# Minibinder design against a phage tail assembly chaperone

The target was a tail assembly chaperone protein from unclassified Caudoviricetes, possibly a single domain of it.

Target sequence: MVILNLDKPRELKFSHKAMRQFCALTKTSVPELREAVQRYDLMATAVYCMLAAQDSSLTPNQVEDMLDELPVLEVYTKAVEAVSEALQGDEDAKEAPENEEENPPAAAGAGKEA

Starting minibinder: SDSPLARVLRPAEPRFRALLARGPEVSPRKARNARLNLVEIYKHLEKEAPPEEREELARKRLEAARQI

Predicted complex (target, then binder):
């Protein structure tokens, strides 16, 4: 669970709603999420989508102002963690069991090893 | 070429500088936070910058730090 301390503690979660809005706004795809959050403008947009999915009253400008109050390295680190949790959850939900043999070509991509 | 972190930090620098340039509308706490961010930005950019950029980045880092 990724928490970002803004005006109050808020969860950063790439829910399906957040991910759908982010991809629509930025024209990115799910496989591109890790690279996308390594660009400041897309990272800030991802944070906005994650927060707005839980609080529809937030505007992009309000979130931008709140992010300016935080260590930018913390914002970046937590955005990356949120992407990783979302992709890990998807991977766990849809990949074949890794214990037989790894890398079925279609499903295993990264596998779910620890 | 820029690392993933530098690709985030380079665009973040002018945003914090612009925030500080707004002057009296920025609370002392917000200004301090912006300067702390600039110190961290310049510190990380300095580590991977080519030699021709390092002296200026270090100067900017020290200037931001002294204003805190």
């Amino acid at each position: 669970m990724v928490i970002l301390n803004l005006d109050k503690p808020r969860e950063l979660k790439f829910s399906h709603k957040a991910m759908r809005q982010f991809c629509a706004l930025t024209k990115t795809s799910v496989p591109e999420l890790r690279e996308a959050v390594q660009r400041y403008d897309l990272m800030a947009t991802a944070v906005y989508c994650m927060l707005a999915a839980q609080d529809s009253s937030l505007t992009p400008n309000q979130v931008e102002d709140m992010l300016d109050e935080l260590p930018v390295l913390e914002v970046y680190t937590k955005a990356v963690e949120a992407v990783s949790e979302a992709l890990q959850g998807d991977e766990d939900a849809k990949e074949a069991p890794e214990n037989e043999e790894e890398n079925p070509p279609a499903a295993a991509g990264a596998g779910k090893e620890a | 070429s820029d690392s993933p972190l530098a690709r985030v930090l380079r665009p973040a620098e002018p945003r914090f500088r612009a925030l500080l340039a707004r002057g009296p509308e920025v609370s002392p706490r917000k200004a301090r936070n912006a300067r702390l961010n600039l110190v961290e930005i310049y510190k990380h950019l300095e580590k991977e910058a080519p030699p021709e950029e390092r002296e200026e980045l270090a100067r900017k880092r020290l200037e931001a730090a002294r204003q805190i």

All structures and effects on binding described here were computed, and none was measured.

## The start of binder helix 1

Under L5Y+R7K, predicted binding was worse than for the starting design, which remained the baseline. Binder Tyr5 lay against target Leu73 and Tyr76 as leucine had, but Lys7 lost arginine's hydrogen bond to target Gln38. Nearby, binder Pro4 left Gln38, and Val8 left target Tyr40 and Met43. The bulkier ring or the missing bond may have loosened this end of the helix.

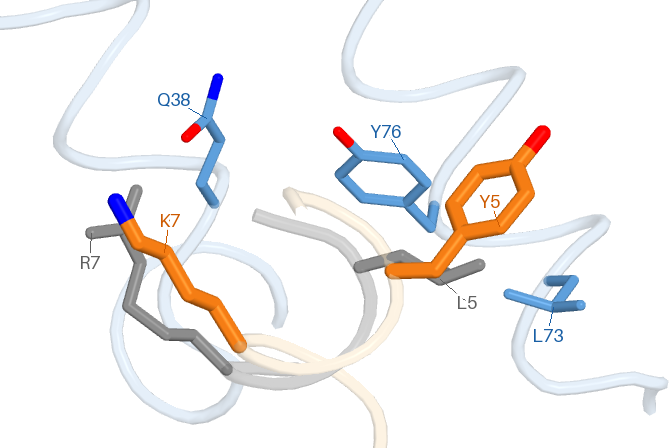
L5Y+R7K beside target Gln38, Leu73 and Tyr76, with old side chains in gray, new ones in orange and target residues in blue. In every panel, a dashed line is a polar contact in that particular model; the text goes by what most predictions agree on, which may be fewer bonds.

The L5F+E40M variant was modelled to bind less tightly than the baseline. Binder Phe5 kept leucine's partners, and Met40 reached target Val72 and Leu73, where glutamate had only grazed Leu73. However, binder Val8 again lost target Tyr40 and Met43, and Asn37 lost target Pro71. The repeat suggested that a ring at position 5 disturbed the seating of position 8.

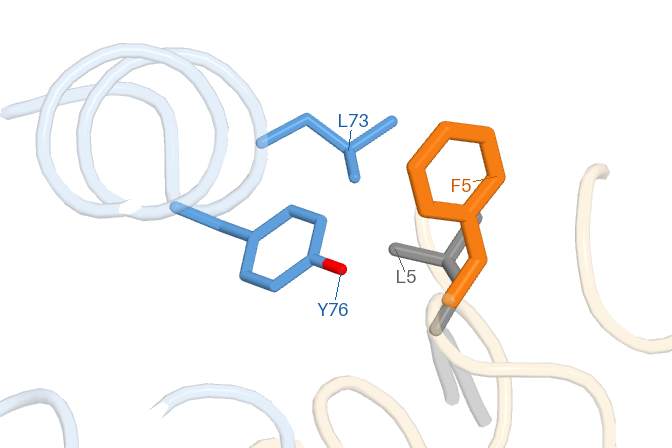
L5F with target Leu73 and Tyr76.

## The middle of the interface, around target Tyr40 and Asp68

For the binder carrying A12G+L19M, predicted association was strongly disfavored relative to the baseline. Binder Ala12 had rested on target Tyr40, and Leu19 on target Asp68. The variant could not be placed reliably, so its contacts offered no explanation. Glycine removes a methyl group and tends to destabilize helices, which may have contributed.

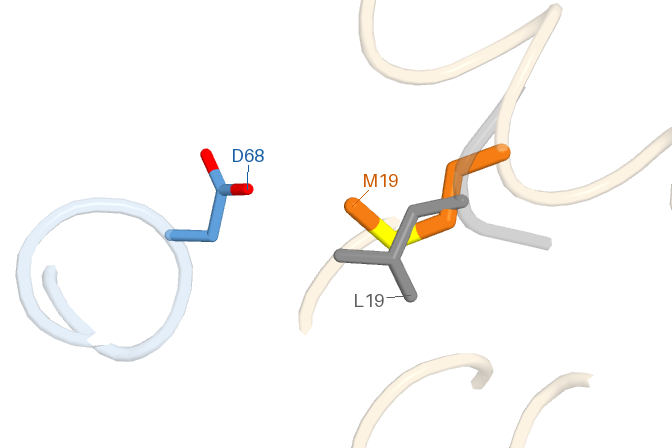
L19M with target Asp68.

Under L19I+H44N, computed binding was better, and both changes entered the baseline. Binder Ile19 sat against target Asp68 much as leucine had. Asn44 only brushed target Leu73, which histidine had leaned on, and binder Arg15 lost its hydrogen bond to target Tyr40. These contacts did not account for the gain.

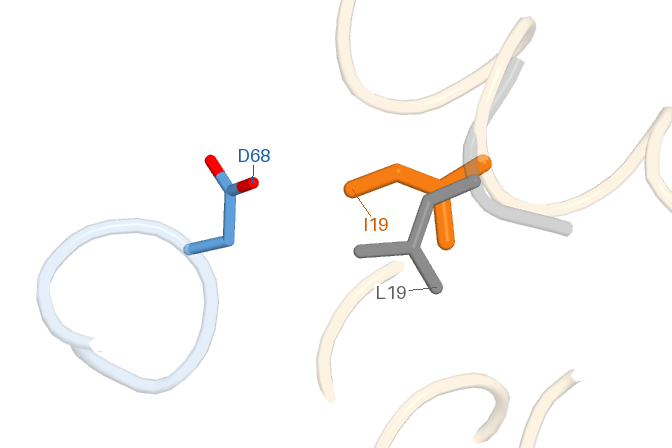
L19I with target Asp68.

The V8F+R15H variant was predicted to bind more tightly than the baseline, and both changes were kept. Binder Phe8 retained valine's contacts with target Gln38, Arg39, Tyr40, Met43 and Tyr76, reached Val72 as well, and made a backbone-to-backbone hydrogen bond with Gln38. The larger ring plausibly filled this partly hydrophobic patch better.

Binder His15 stayed against target Tyr40 and Glu64, exchanging arginine's salt bridges to Glu64 and Asp68 for a hydrogen bond to Asp68. Binder Phe16 also gained contact with Tyr40. The contributions of the two changes could not be separated.

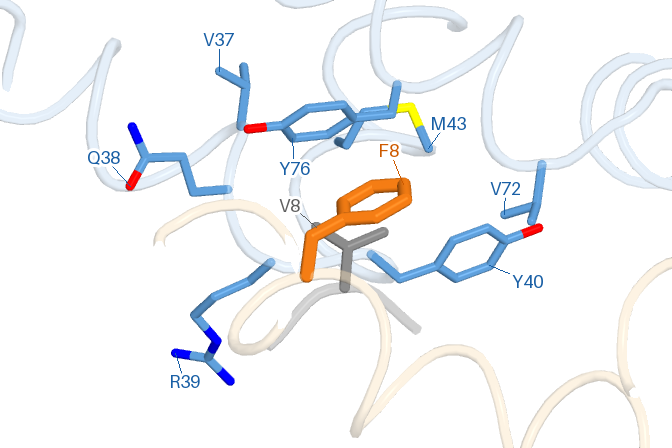
V8F among target Val37, Gln38, Arg39, Tyr40, Met43, Val72 and Tyr76.

## Contacts with target Glu69, Leu73 and Tyr76

For the binder carrying L5A+F16M, modelled association was much weaker than for the baseline. Binder Ala5 barely reached target Tyr76 and no longer met Leu73, while Met16 kept phenylalanine's contacts with target Tyr40 and Val72. Binder Phe8 lost its hydrogen bond to target Gln38 and its contact with Arg39. Alanine was probably too small to cover leucine's hydrophobic surface, though the loss of the ring at position 16 may also have mattered.

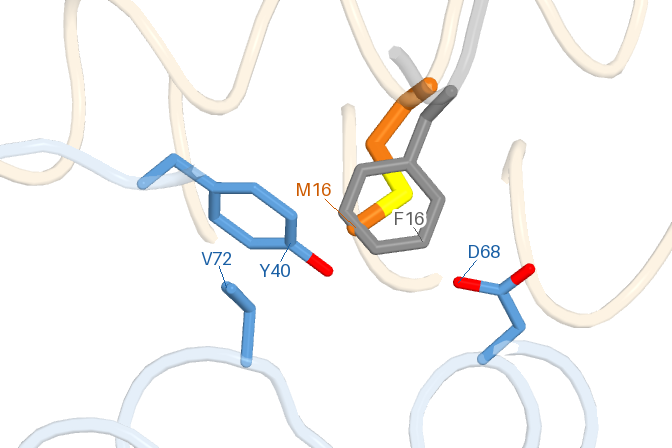
F16M with target Tyr40, Asp68 and Val72.

Under L5H+R7S, binding was predicted to be worse. Binder His5 still met target Leu73 and Tyr76, and Ser7 only skimmed target Gln38, as arginine did in this baseline. Binder Phe8 slipped off target Arg39. A polar ring likely suited this hydrophobic spot less well than leucine, although it was not tested alone.

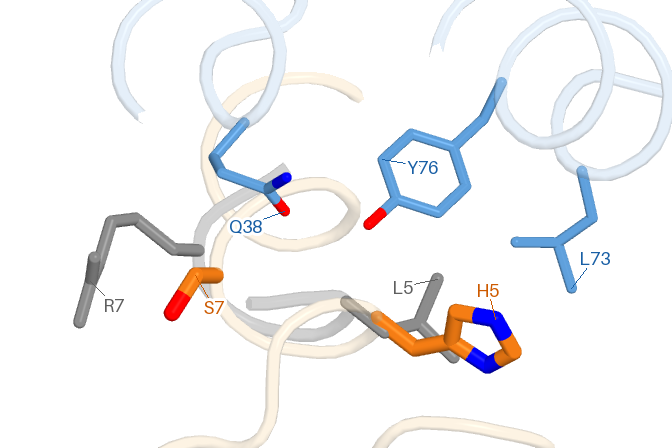
L5H+R7S with target Gln38, Leu73 and Tyr76.

The R29L+E40H variant was computed to bind about as tightly as the baseline and was not adopted. Binder Leu29 gave up arginine's salt bridge to target Glu69 and found no lasting partner, while His40 was as marginal against target Leu73 as glutamate. The salt bridge appeared dispensable, perhaps because binder Asn33 now rested on Glu69 and His15 gained a hydrogen bond to target Tyr40.

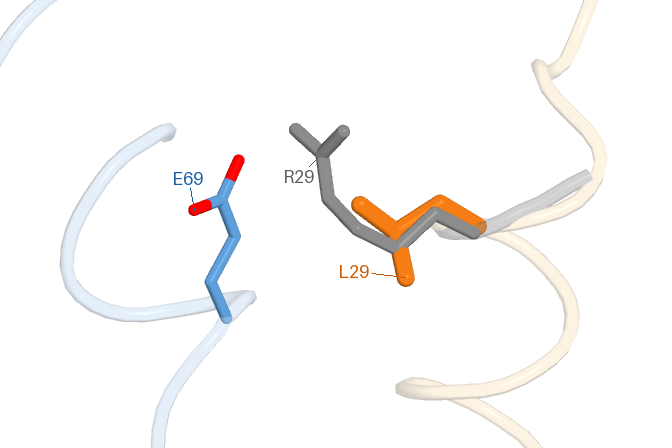
R29L with target Glu69.

## The patch under binder position 8

For the binder carrying P4Y+F8T, predicted association was disfavored relative to the baseline. Binder Tyr4 lay on target Gln38 as proline had. Thr8 added a hydrogen bond to the Gln38 backbone but lost target Arg39 and Val72. A small polar side chain seemed a poor exchange for the reach of phenylalanine, even with the extra bond.

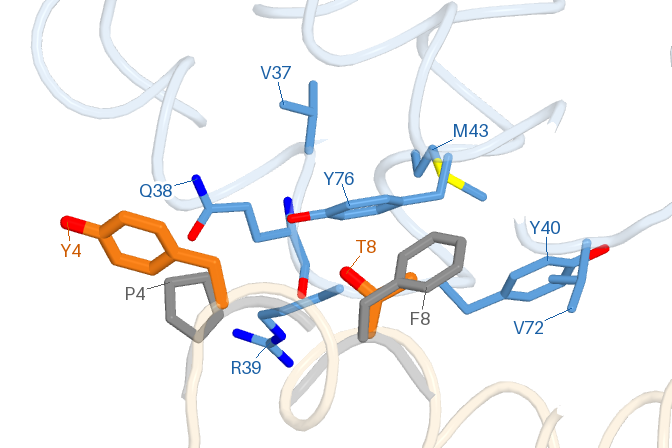
P4Y+F8T with target residues including Gln38, Arg39, Tyr40, Met43, Val72 and Tyr76.

Under F8L+N37K, modelled binding was far worse, and the binder shifted on the target. Of phenylalanine's partners, binder Leu8 kept only target Tyr76. Binder Asn37 had hydrogen-bonded to the backbone of target Leu70 and Val72, whereas the longer Lys37 bonded to that of Asp68 and Leu70 and left Pro71. Binder Leu5 came off Tyr76, and His15 lost target Glu64 and its bond to Asp68. Altering both sites together probably removed what held the helices in register.

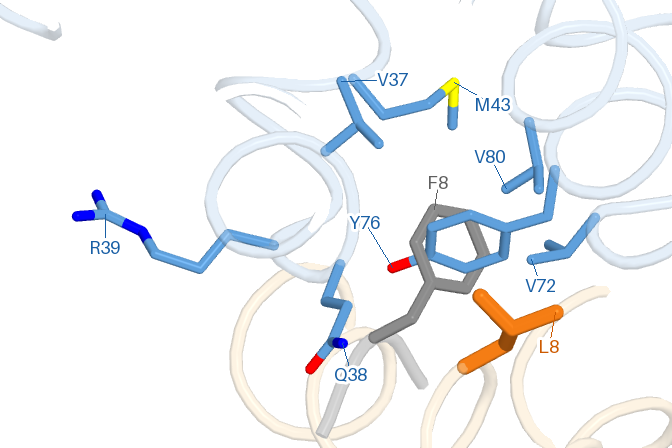
F8L with target residues including Gln38, Arg39, Met43, Val72 and Tyr76.

## Binder helix 2 and the target's acidic stretch

The E40D+I41E variant was predicted to bind much less tightly than the baseline. Binder Asp40 lost glutamate's faint touch on target Leu73, and Glu41 pressed against target Val72, which isoleucine had only grazed. Binder Lys30 also lost its salt bridge to target Asp68. Placing a carboxylate against a hydrophobic side chain, near an already acidic surface, was the likely cost.

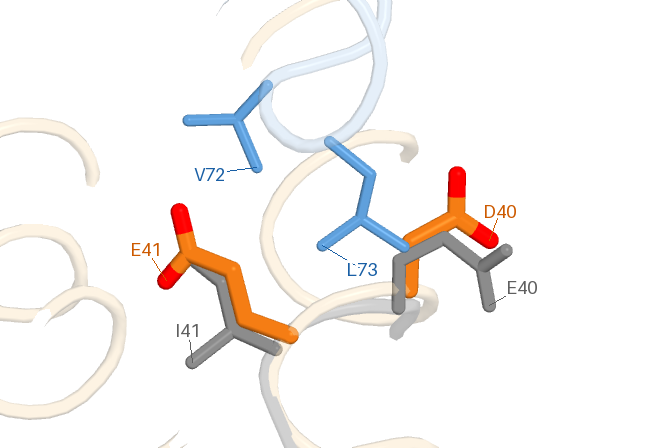
E40D+I41E with target Val72 and Leu73.

For the binder carrying F16W+N37W, computed association was heavily disfavored, and no dependable binding arrangement emerged. In the baseline, binder Phe16 touched target Tyr40 and Val72, while Asn37 bonded to the backbone of target Leu70 and Val72. Two tryptophans may have overcrowded the space around Val72, and tryptophan could hardly reproduce the bonding of asparagine's compact amide.

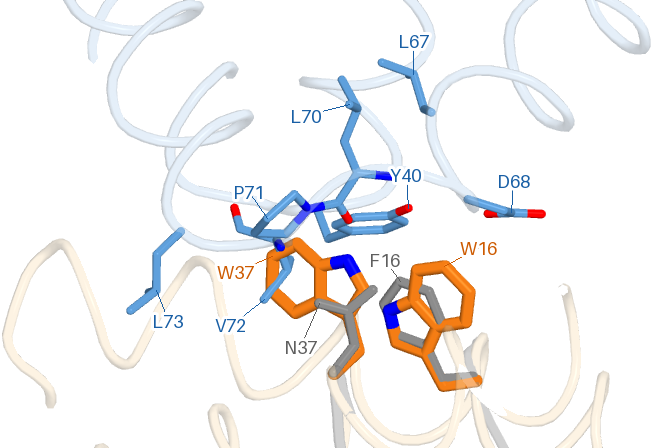
F16W+N37W laid onto the earlier design's pose, with target residues including Tyr40, Leu70, Pro71 and Val72.

Under A12L+K30L, predicted binding was worse. Binder Leu12 added target Val72 to alanine's contact with Tyr40, but Phe8 withdrew from target Gln38 and Arg39, possibly pushed by its larger neighbor. Binder Leu30 merely rested on target Asp68, where lysine had formed salt bridges to Asp65 and Asp68. New hydrogen bonds from binder Asn33 to the target backbone apparently did not compensate.

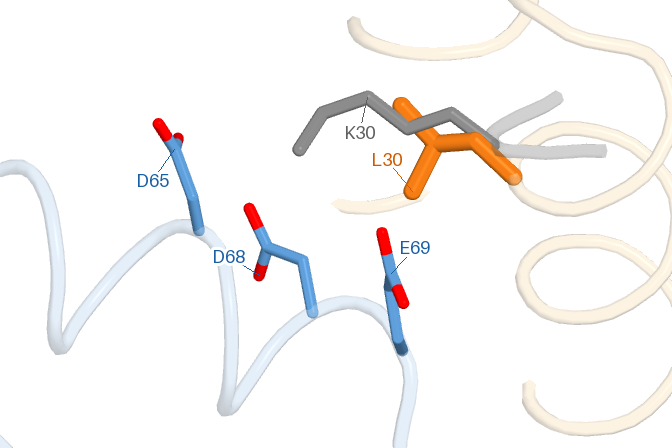
K30L with target Asp65, Asp68 and Glu69.

The H15N+I41Y variant was modelled to bind far less tightly than the baseline. Binder Asn15 hardly reached target Tyr40 and Asp68, losing histidine's hydrogen bond to Asp68 and its contact with Glu64. Binder Tyr41 found no stable partner, and Lys30 lost its salt bridge to Asp68. Asparagine may have been too short for the gap that arginine and histidine had both spanned.

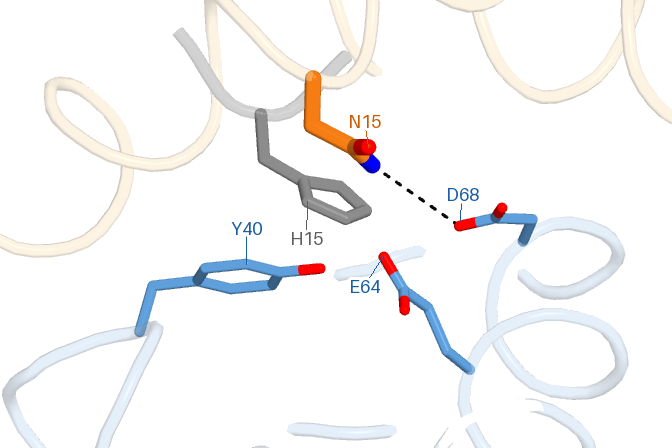
H15N with target Tyr40, Glu64 and Asp68.

For the binder carrying K30L+N33Q, predicted association was greatly disfavored, and the placement of the binder became uncertain. The changes removed Lys30, with its salt bridges to target Asp65 and Asp68, and lengthened Asn33, which had hydrogen-bonded to target Glu69. K30L had been less damaging alongside A12L, so Asn33 may have helped to hold helix 2 once the lysine was gone.

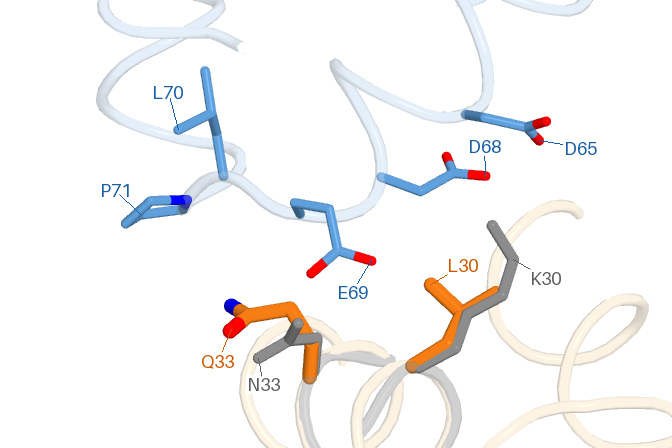
K30L+N33Q laid onto the earlier design's pose, with target residues including Asp65, Asp68 and Glu69.

## Around target Gln38 and Val72

Under P4I+E40A, computed binding was better, and both changes joined the baseline. Binder Ile4 took over proline's contact with target Gln38, while Ala40 had no persistent target contact. Binder His15 gained a hydrogen bond to target Tyr40 and Ile41 settled on Val72, although Phe8 lost its backbone bond to Gln38 and Phe16 left Tyr40. Removing a negative charge near an acidic target might have helped, but methionine and histidine at position 40 had brought no gain in their pairings. The cause remained unclear.

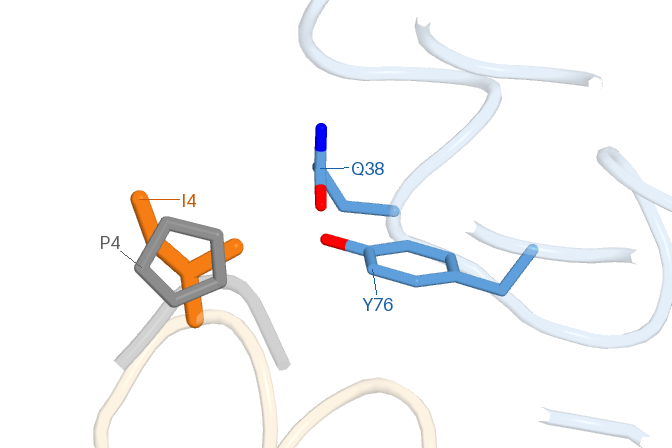
P4I with target Gln38 and Tyr76.

The I4L+N37D variant was predicted to bind much less tightly than the baseline. Binder Leu4 touched target Gln38 as isoleucine had. Asp37 stayed against target Pro71 and Val72 and kept the bond to the Val72 backbone, but lost the one to Leu70. Asparagine can both donate and accept hydrogen bonds, whereas aspartate normally only accepts them. This, together with the added charge, was the likelier cause.

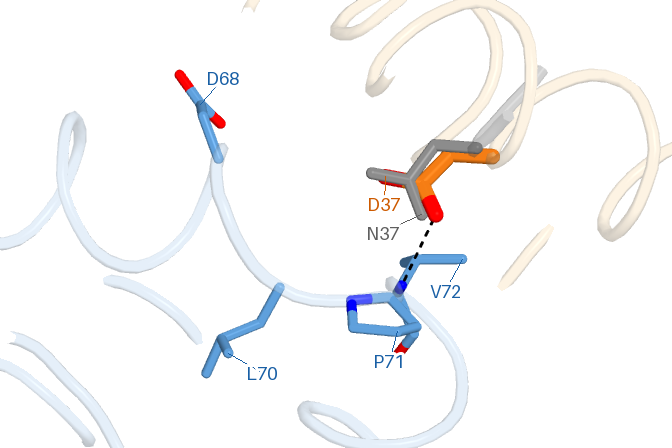
N37D with target Asp68, Leu70, Pro71 and Val72.

For the binder carrying F8I+F16R, modelled association was strongly disfavored. Binder Ile8 fell short of target Met43 and Val72. Arg16 abandoned phenylalanine's contact with Val72 for a salt bridge to target Asp68 and bonds to the backbone of Leu67, Asp68 and Leu70. Binder Leu5 also lost target Tyr76. The new polar contacts apparently could not replace the hydrophobic packing of the two rings.

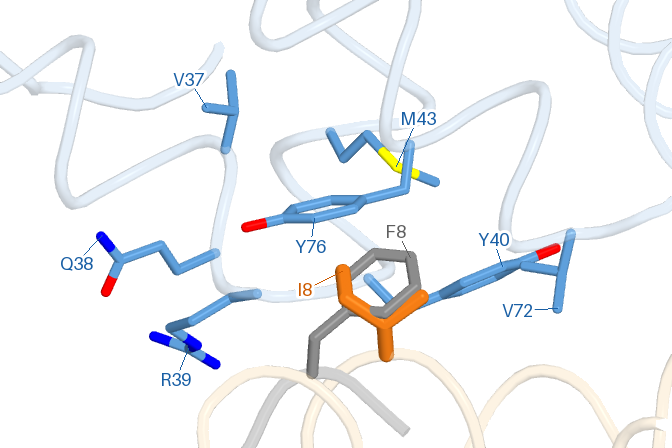
F8I with target residues including Gln38, Tyr40, Met43, Val72 and Tyr76.

## The final complex

The best design carried P4I+V8F+R15H+L19I+E40A+H44N. It was predicted to bind far better than the starting design, and its interface was modelled with confidence.

Final sequence: SDSILARFLRPAEPHFRAILARGPEVSPRKARNARLNLVAIYKNLEKEAPPEEREELARKRLEAARQI

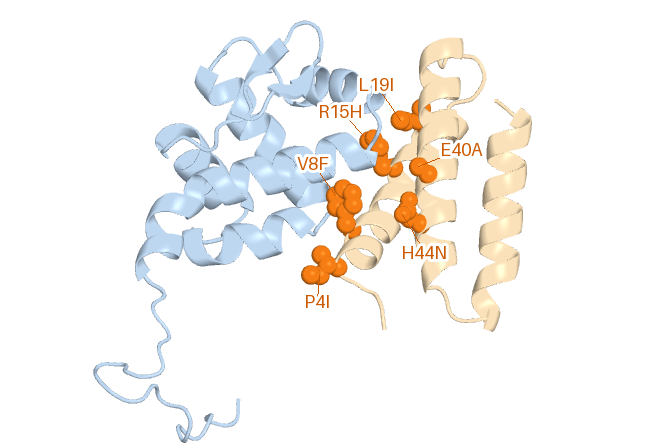
The whole final complex, with the target in pale blue, the binder in pale orange and side chains that differ from the start as orange spheres.

## What the predictions favored at this site

Because every variant paired two changes, preferences at single positions were inferences. On binder helix 1, the predictions favored hydrophobic side chains of well-matched size. Phe8 spanned the target patch from Gln38 and Met43 to Val72 and Tyr76, supported by Leu5 on Tyr76, a small Ala12 on Tyr40 and Phe16 on Val72. Binder Ile4 and Ile19 flanked these on target Gln38 and Asp68.

At the target's acidic stretch and adjoining loop, the predictions favored polar partners of suitable length. Binder His15 bonded to target Tyr40 and Asp68, Lys30 paired with Asp65 and Asp68, and Asn33 bonded to Glu69. Binder Asn37 held the backbone of target Leu70 and Val72, with the hydrophobic Ile41 beside it on Val72. Binder positions 29, 40 and 44 seemed more tolerant.

The predictions argued against rings or alanine at binder position 5, smaller side chains at 8, glycine or leucine at 12, and replacing Phe16, Lys30 or Asn37. They also disfavored new acidic residues facing target Val72 and its neighboring loop, and giving up hydrophobic packing for extra polar bonds.